Shaping a nanobody against an acyl-CoA dehydrogenase family protein

Our target is an acyl-CoA dehydrogenase family protein from Actinomadura madurae. The site we are looking at is mostly helical, with nonpolar side chains lying beside polar and charged ones.

Here is the target sequence: MGGCADSVAALWQDEGRWFVADVPAATVTVVPGHDLAGQPRDDVQVDLAALRGVPVAEPVRREYLLRGALARAVQSTGALEQAVELSISHTSQRHQFGRPIAKFQAVQQLVADAACESALARAATDAAVAALVRGTDTLDELELRIAIARSVTGHAISVVVRNAHQVHGAIGTTLEHPLHEVTLPALAWRAEFGSLDHWDQRLTDLLIGAGGRAWQLGVPLR

And here is the starting nanobody: QVQLVESGGGLVQAGGSLRLSCTASGRDLNIFVMAWFRQAPGKEREFLATVLWDSGGTYYMDSVKGRFTISRDKGKNTVYLQMDSLKPEDTAVYYCTAELISSPGGEYWGQGTQVTVSS

The two are predicted to dock like this:
Amino acid sequence: MGGCADSVAALWQDEGRWFVADVPAATVTVVPGHDLAGQPRDDVQVDLAALRGVPVAEPVRREYLLRGALARAVQSTGALEQAVELSISHTSQRHQFGRPIAKFQAVQQLVADAACESALARAATDAAVAALVRGTDTLDELELRIAIARSVTGHAISVVVRNAHQVHGAIGTTLEHPLHEVTLPALAWRAEFGSLDHWDQRLTDLLIGAGGRAWQLGVPLR
Amino acid sequence: QVQLVESGGGLVQAGGSLRLSCTASGRDLNIFVMAWFRQAPGKEREFLATVLWDSGGTYYMDSVKGRFTISRDKGKNTVYLQMDSLKPEDTAVYYCTAELISSPGGEYWGQGTQVTVSS
Repeated sequence: MGGCADSVAALWQDEGRWFVADVPAATVTVVPGHDLAGQPRDDVQVDLAALRGVPVAEPVRREYLLRGALARAVQSTGALEQAVELSISHTSQRHQFGRPIAKFQAVQQLVADAACESALARAATDAAVAALVRGTDTLDELELRIAIARSVTGHAISVVVRNAHQVHGAIGTTLEHPLHEVTLPALAWRAEFGSLDHWDQRLTDLLIGAGGRAWQLGVPLR
Repeated sequence: QVQLVESGGGLVQAGGSLRLSCTASGRDLNIFVMAWFRQAPGKEREFLATVLWDSGGTYYMDSVKGRFTISRDKGKNTVYLQMDSLKPEDTAVYYCTAELISSPGGEYWGQGTQVTVSS
């Protein structure tokens, strides 16, 4: 009970119904199955002695998936901020031609672009978190904010990861330098609880369904 | 423009092994990172592992860590996924991806290779 996040909320489908349970992360077992129509059933099940599944309604399952998606955007945003900080520190300390590399215009542009993308990711993610905490949005309204956060963070990851590694060069991937330990997990997190393509498409669909009103909800500039 | 072609999929019994390959070809090929995903029927695509092209630095999802190994051969522009201790739940279409240094925000995807693990 060490006070770290040592359990995982499991969500699975069995016989066309969805179930949820809290499980220790180390005990999760995936059990493949199919429904009566022959469709694959992507369930995560655990030992019945260690866990009791609770059936969930579709809105509860949807909210669970949305919260997971937002959690990964929050984690990713933190990683992007760390990558930018590491890049600023590295470029201020590393010298070539008798000056810190932070003084060269090409390096300045790479860092500035990464910082801008990281700031956009933070703004979009904070807005989604604030909406979740207030608890007054409909599920559709909350999903729009989460779709914005996921789309913005997903695109920011590509820019920040590449630019950070570019200004660090090969040293950013050595065992002695933490950069890749910060950047590579973000690539994995971007793919969880929906891919970047999924959230870009979902954002587009939500904007089309809202007509013109979505502009007033602060859709990030690209 | 980059083309990614996966190969090495097939039918294998549980506990067995397979090695997937993905070869990148194209003009101005300057690979930054490659990754493997999979997609089982009715599921969303799942990220598995990634490798930085220059250094070989890797990252794995917990679900495959210890069983799968990503590697690359820079001379052949090829990334590999060695899959050991395969389980029926590993059955999926496996995709490789690449990002280039010259194309920020653009991922290239292969067409996929089927892996089927029978019990």

Residues are numbered sequentially along each chain, with no antibody numbering scheme. Every structure and every verdict on binding here comes from computation rather than experiment.

On the target, keep in mind one helical patch with Val161, Arg162, His165 and Gln166, and a more hydrophobic one with Leu184, Pro185, Leu187 and Ala188. Thr173 falls between them in sequence. Each step mutates the running best, which at first is the starting nanobody.

1. Upon Y59G, in CDR2, the complex is predicted to form far less readily. The binder's Tyr59 lies against the target's Leu184, Pro185 and Ala188, and with glycine there, the nanobody can no longer be placed reliably. We can infer that a broad ring covering this hydrophobic patch is an important anchor. We keep the starting design.

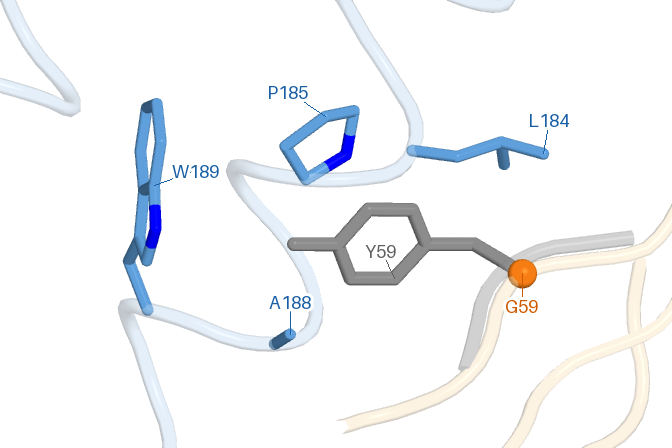
Y59G is laid onto the earlier pose, with the old side chain in gray, the new residue in orange, and target Leu184, Pro185, Ala188 and Trp189 in blue. Throughout, dashed lines are the polar contacts of just the one model drawn; the text counts only contacts that most of the models share.

2. L100G, in CDR3, is predicted to reduce affinity sharply compared with the running best. The binder's Leu100 only grazes the target's Arg162, yet without it no dependable binding geometry emerges. So faint a contact does not explain the loss. Perhaps leucine supports the shape of the loop, which a flexible glycine would loosen. Leu100 stays.

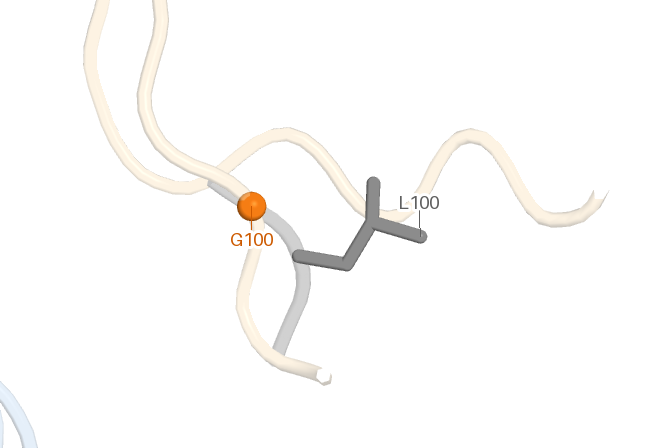
L100G is shown with no target residue near enough to be drawn.

3. S55T, applied to CDR2, yields a predicted binder about equivalent to the running best. Ser55 rests on the target's Thr173, and threonine, which adds a methyl group, keeps that contact and also reaches the target's Ala170. Notice that the extra contact brings no evident gain, so we do not carry the mutation forward.

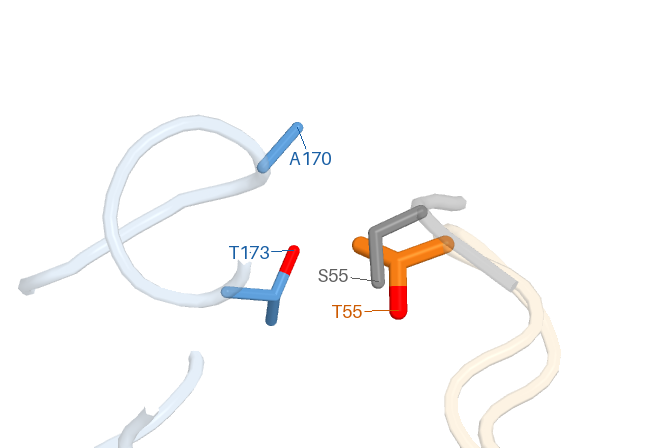
S55T sits beside target Ala170 and Thr173.

4. The variant with S55G in CDR2 and G105H in CDR3, modelled with the target, is seemingly a stronger binder. Glycine at 55 reduces the contact with the target's Thr173 to a light touch. Gly105 had brushed the target's Ser158, while histidine finds no lasting partner on the target. The contacts offer no clear reason for the gain. Either loop may settle differently, but we cannot credit one mutation over the other. Both enter the running best.

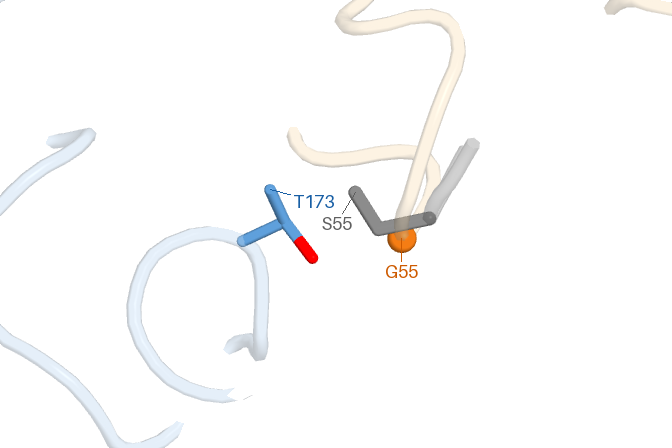
S55G appears next to target Thr173.

5. Relative to the running best, I101W in CDR3 makes the nanobody a better predicted binder. Ile101 only skims the target's Arg162 and Gln166, whereas tryptophan presses against both, and against His165 too. These are polar residues, but their flat groups and methylene stretches offer good surfaces for a large aromatic ring, which probably explains the gain. We carry Trp101 forward.

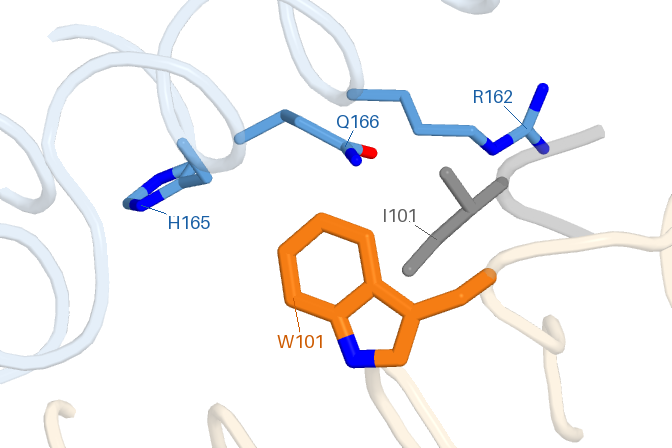
I101W is shown with target Arg162, His165 and Gln166.

6. Upon V33I, in CDR1, the complex is expected to form more readily. Both valine and isoleucine contact the target's Leu187, so the additional carbon may simply fill this hydrophobic spot more snugly. Meanwhile the binder's Glu99 loses its salt bridge to the target's Arg190, which suggests that this charge pair is dispensable. Ile33 joins the running best.

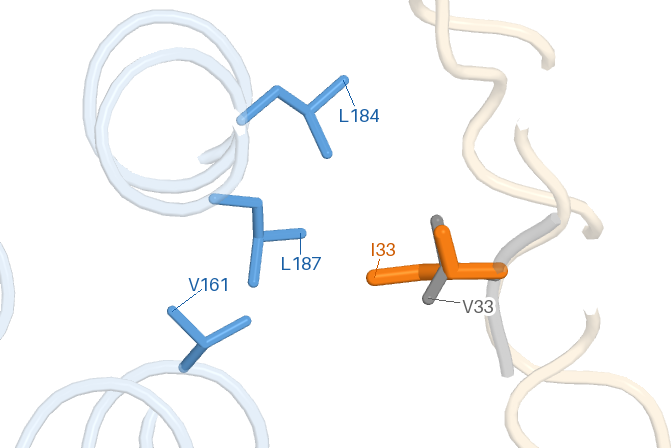
V33I lies near target Val161, Leu184 and Leu187.

7. T50I in CDR2 with S103N in CDR3, compared with the running best, is predicted to reduce affinity. Thr50 touches the target's Leu184, and isoleucine extends to Leu187 as well. Position 103 stays at the fringe of the target's Arg162. Elsewhere, the binder's Glu99 regains its bridge to Arg190, but Ile33 comes off Leu187 and Trp101 loses a backbone hydrogen bond to Arg162. The trade appears unfavorable, though this step alone cannot tell us which mutation is responsible. We keep neither.

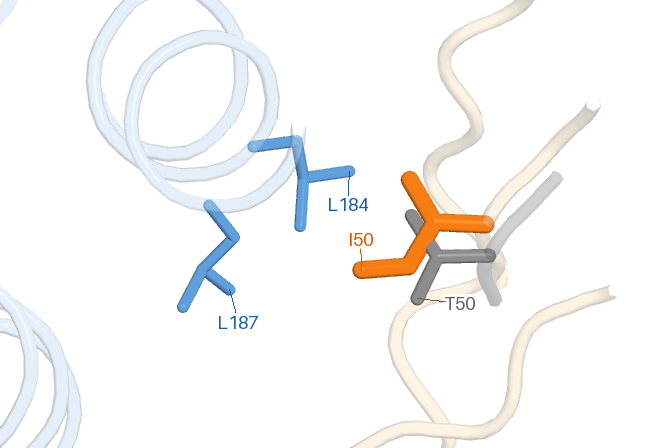
T50I is drawn with target Leu184 and Leu187.

8. G55D and W101R, applied together, yield a far looser binder in the prediction. Asp55 settles against the target's Ala170 and Thr173, where glycine had only brushed Thr173 and Leu175. Arg101 still contacts the target's Arg162, but gives up tryptophan's backbone hydrogen bond and its hold on His165 and Gln166. The whole nanobody shifts: its Phe32 leaves His165, and its Glu99 swaps a salt bridge with Arg162 for one with Arg190. Putting a positive charge beside Arg162 in place of a ring is a plausible cause, although the aspartate may contribute. Both are dropped.

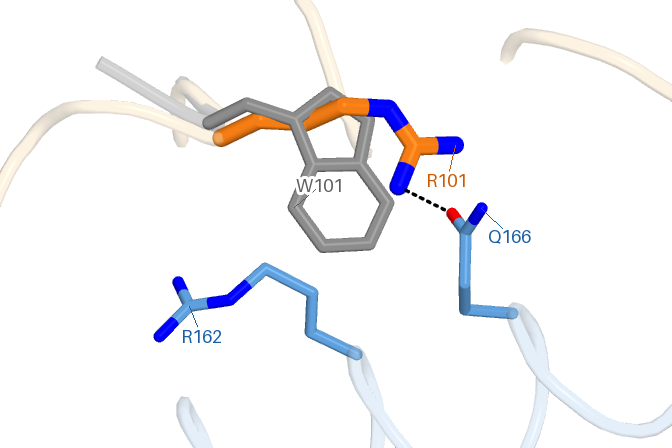
W101R is shown by target Arg162 and Gln166, with the old binder laid onto the new pose.

9. The variant with T50I in CDR2 and E107L in CDR3, modelled in the complex, looks like a much weaker binder. Ile50 again adds the target's Leu187 to its contact with Leu184. Neither glutamate nor leucine at 107 engages the target consistently, so the contacts leave the size of this loss unexplained. The running best is unchanged.

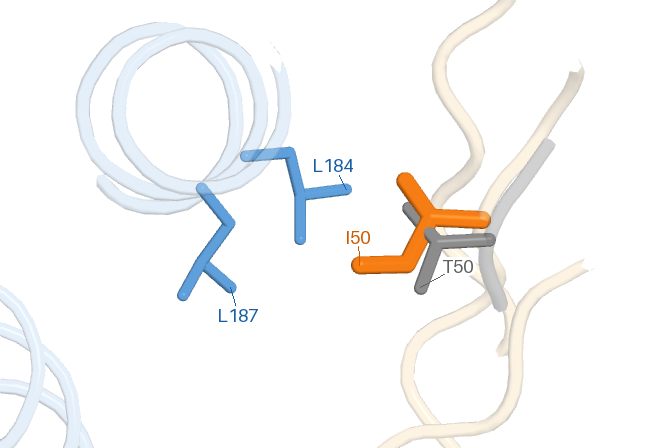
T50I faces target Leu184 and Leu187.

10. Relative to the running best, Y59F with W101N makes a far poorer predicted binder. Phe59 covers the target's Leu184, Pro185 and Ala188 just as tyrosine does. The small, polar Asn101, however, hardly reaches the target's Arg162, and loses the backbone hydrogen bond along with the contacts to His165 and Gln166. The binder's Glu99 again moves from Arg162 to Arg190. These changes point toward the missing tryptophan, but the two mutations are not separated here. Neither is kept.

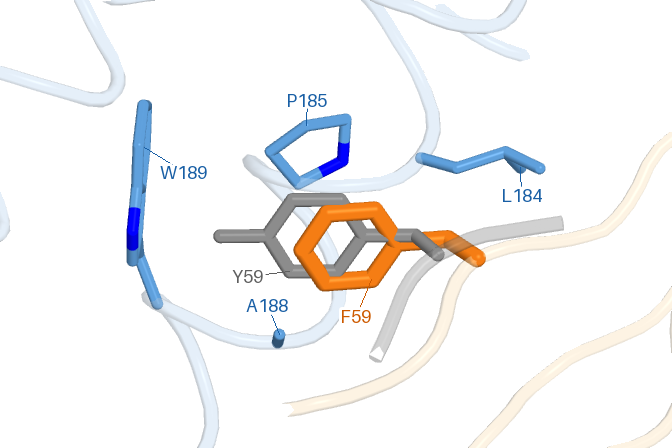
Y59F is seen with target Leu184, Pro185, Ala188 and Trp189.

11. Upon G55A and S103L, the modelled complex forms less readily. Alanine sits more firmly on the target's Thr173 than glycine does and gives up a faint touch on Leu175. Leucine at 103, like serine, only grazes the target's Arg162. These small changes do not account for the result. CDR2 may benefit from glycine's backbone freedom, or leucine may be left exposed to water. We retain Gly55 and Ser103.

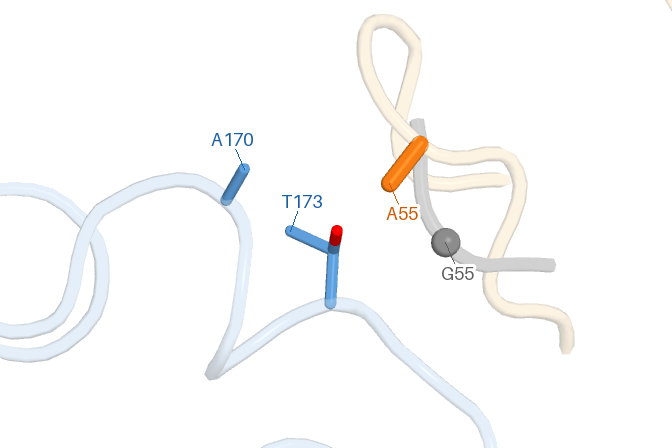
G55A appears alongside target Ala170 and Thr173.

12. T50I on its own, compared with the running best, is predicted to lower affinity. Isoleucine contacts the target's Leu187 in addition to Leu184, while the binder's Ile33 loses its own contact with Leu187, as in step 7. All three variants carrying Ile50 fare worse, although Ile33 is not dislodged in step 9. A reasonable inference is that the smaller, more polar threonine fits this space better, despite its hydrophobic neighbors. Thr50 stays.

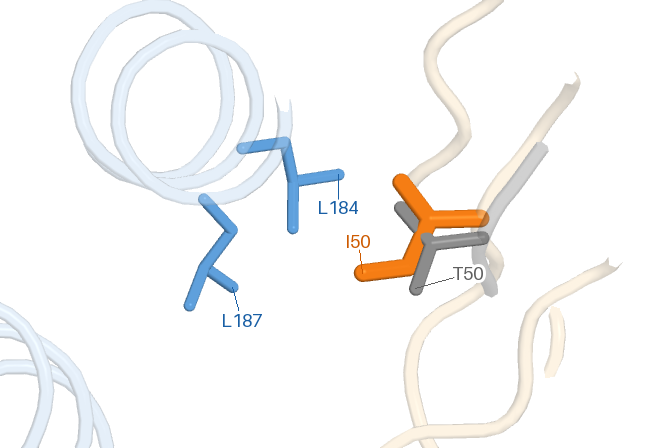
T50I is viewed beside target Leu184 and Leu187.

13. Y59F, applied alone, yields a computed binder about equivalent to the running best. Both rings cover the target's Leu184, Pro185 and Ala188. Taken with step 1, this suggests that the ring matters and the hydroxyl adds little. It also makes W101N the likely source of the loss in step 10. With no gain from the swap, we keep Tyr59.

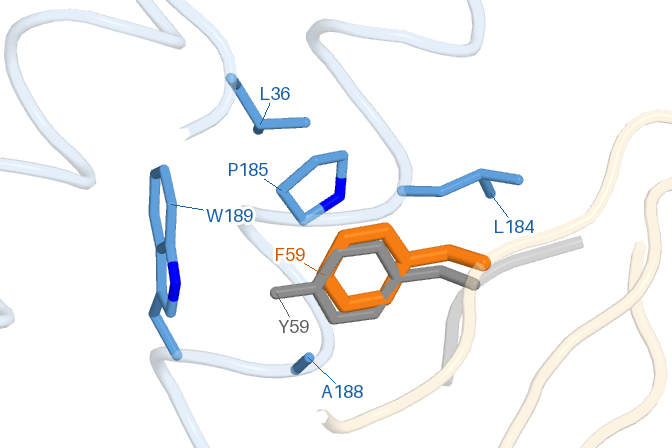
Y59F is drawn among target Leu36, Leu184, Pro185, Ala188 and Trp189.

14. The F32H variant, changed in CDR1 and modelled with the target, is seemingly a far weaker binder. Phe32 lies against the target's Val161, Arg162 and His165, and histidine keeps only the first two. Arg162 also loses its salt bridge with the binder's Glu99 and its backbone hydrogen bond with Leu100, while the binder's Glu99 and Glu107 both pair with the target's Arg190. The larger, nonpolar ring probably helps organize this region, and the new salt bridges do not make up for its loss. Phe32 stays.

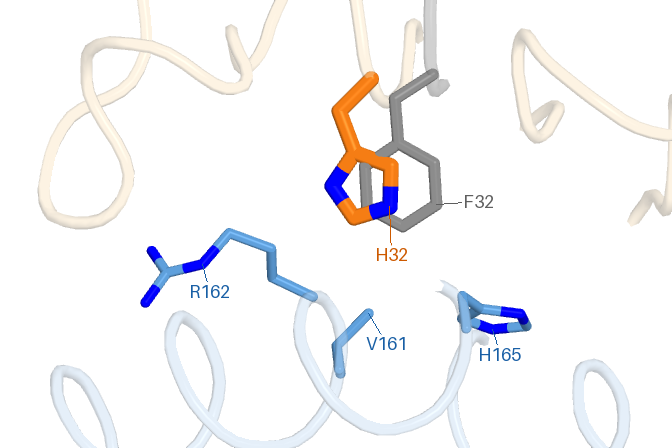
F32H is shown with target Val161, Arg162 and His165.

Our overall best, then, is the design from step 6, carrying V33I, S55G, I101W and G105H. It is predicted to bind far better than the start, and its interface is modelled with confidence.

Here is its sequence: QVQLVESGGGLVQAGGSLRLSCTASGRDLNIFIMAWFRQAPGKEREFLATVLWDGGGTYYMDSVKGRFTISRDKGKNTVYLQMDSLKPEDTAVYYCTAELWSSPHGEYWGQGTQVTVSS

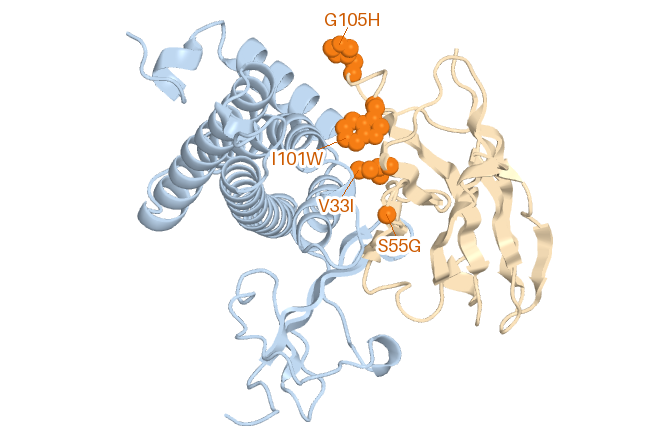
The whole final complex shows the target in pale blue and the binder in pale orange, with side chains that differ from the start as orange spheres.

So what does this target want from a binder? The predictions favor aromatic rings on both helical patches. Around the target's Arg162 and His165, that means Phe32 and Trp101, accompanied by a salt bridge from Glu99 and backbone hydrogen bonds from Leu100 and Trp101. Over the target's Leu184, Pro185 and Ala188, it means tyrosine or phenylalanine at 59. Nearby, they favor isoleucine at 33 against Leu187 and the compact threonine at 50. The binder's Phe47 and Leu52 add hydrophobic contacts, though neither is varied here. Glycine at 55 is favored together with histidine at 105, with their separate roles unresolved.

The predictions argue against glycine at 59 or 100, histidine at 32, isoleucine at 50 and, with less certainty, arginine or asparagine at 101. They also caution against valuing an added contact or a salt bridge to Arg190 for its own sake, especially when it comes at the expense of the interactions around Arg162.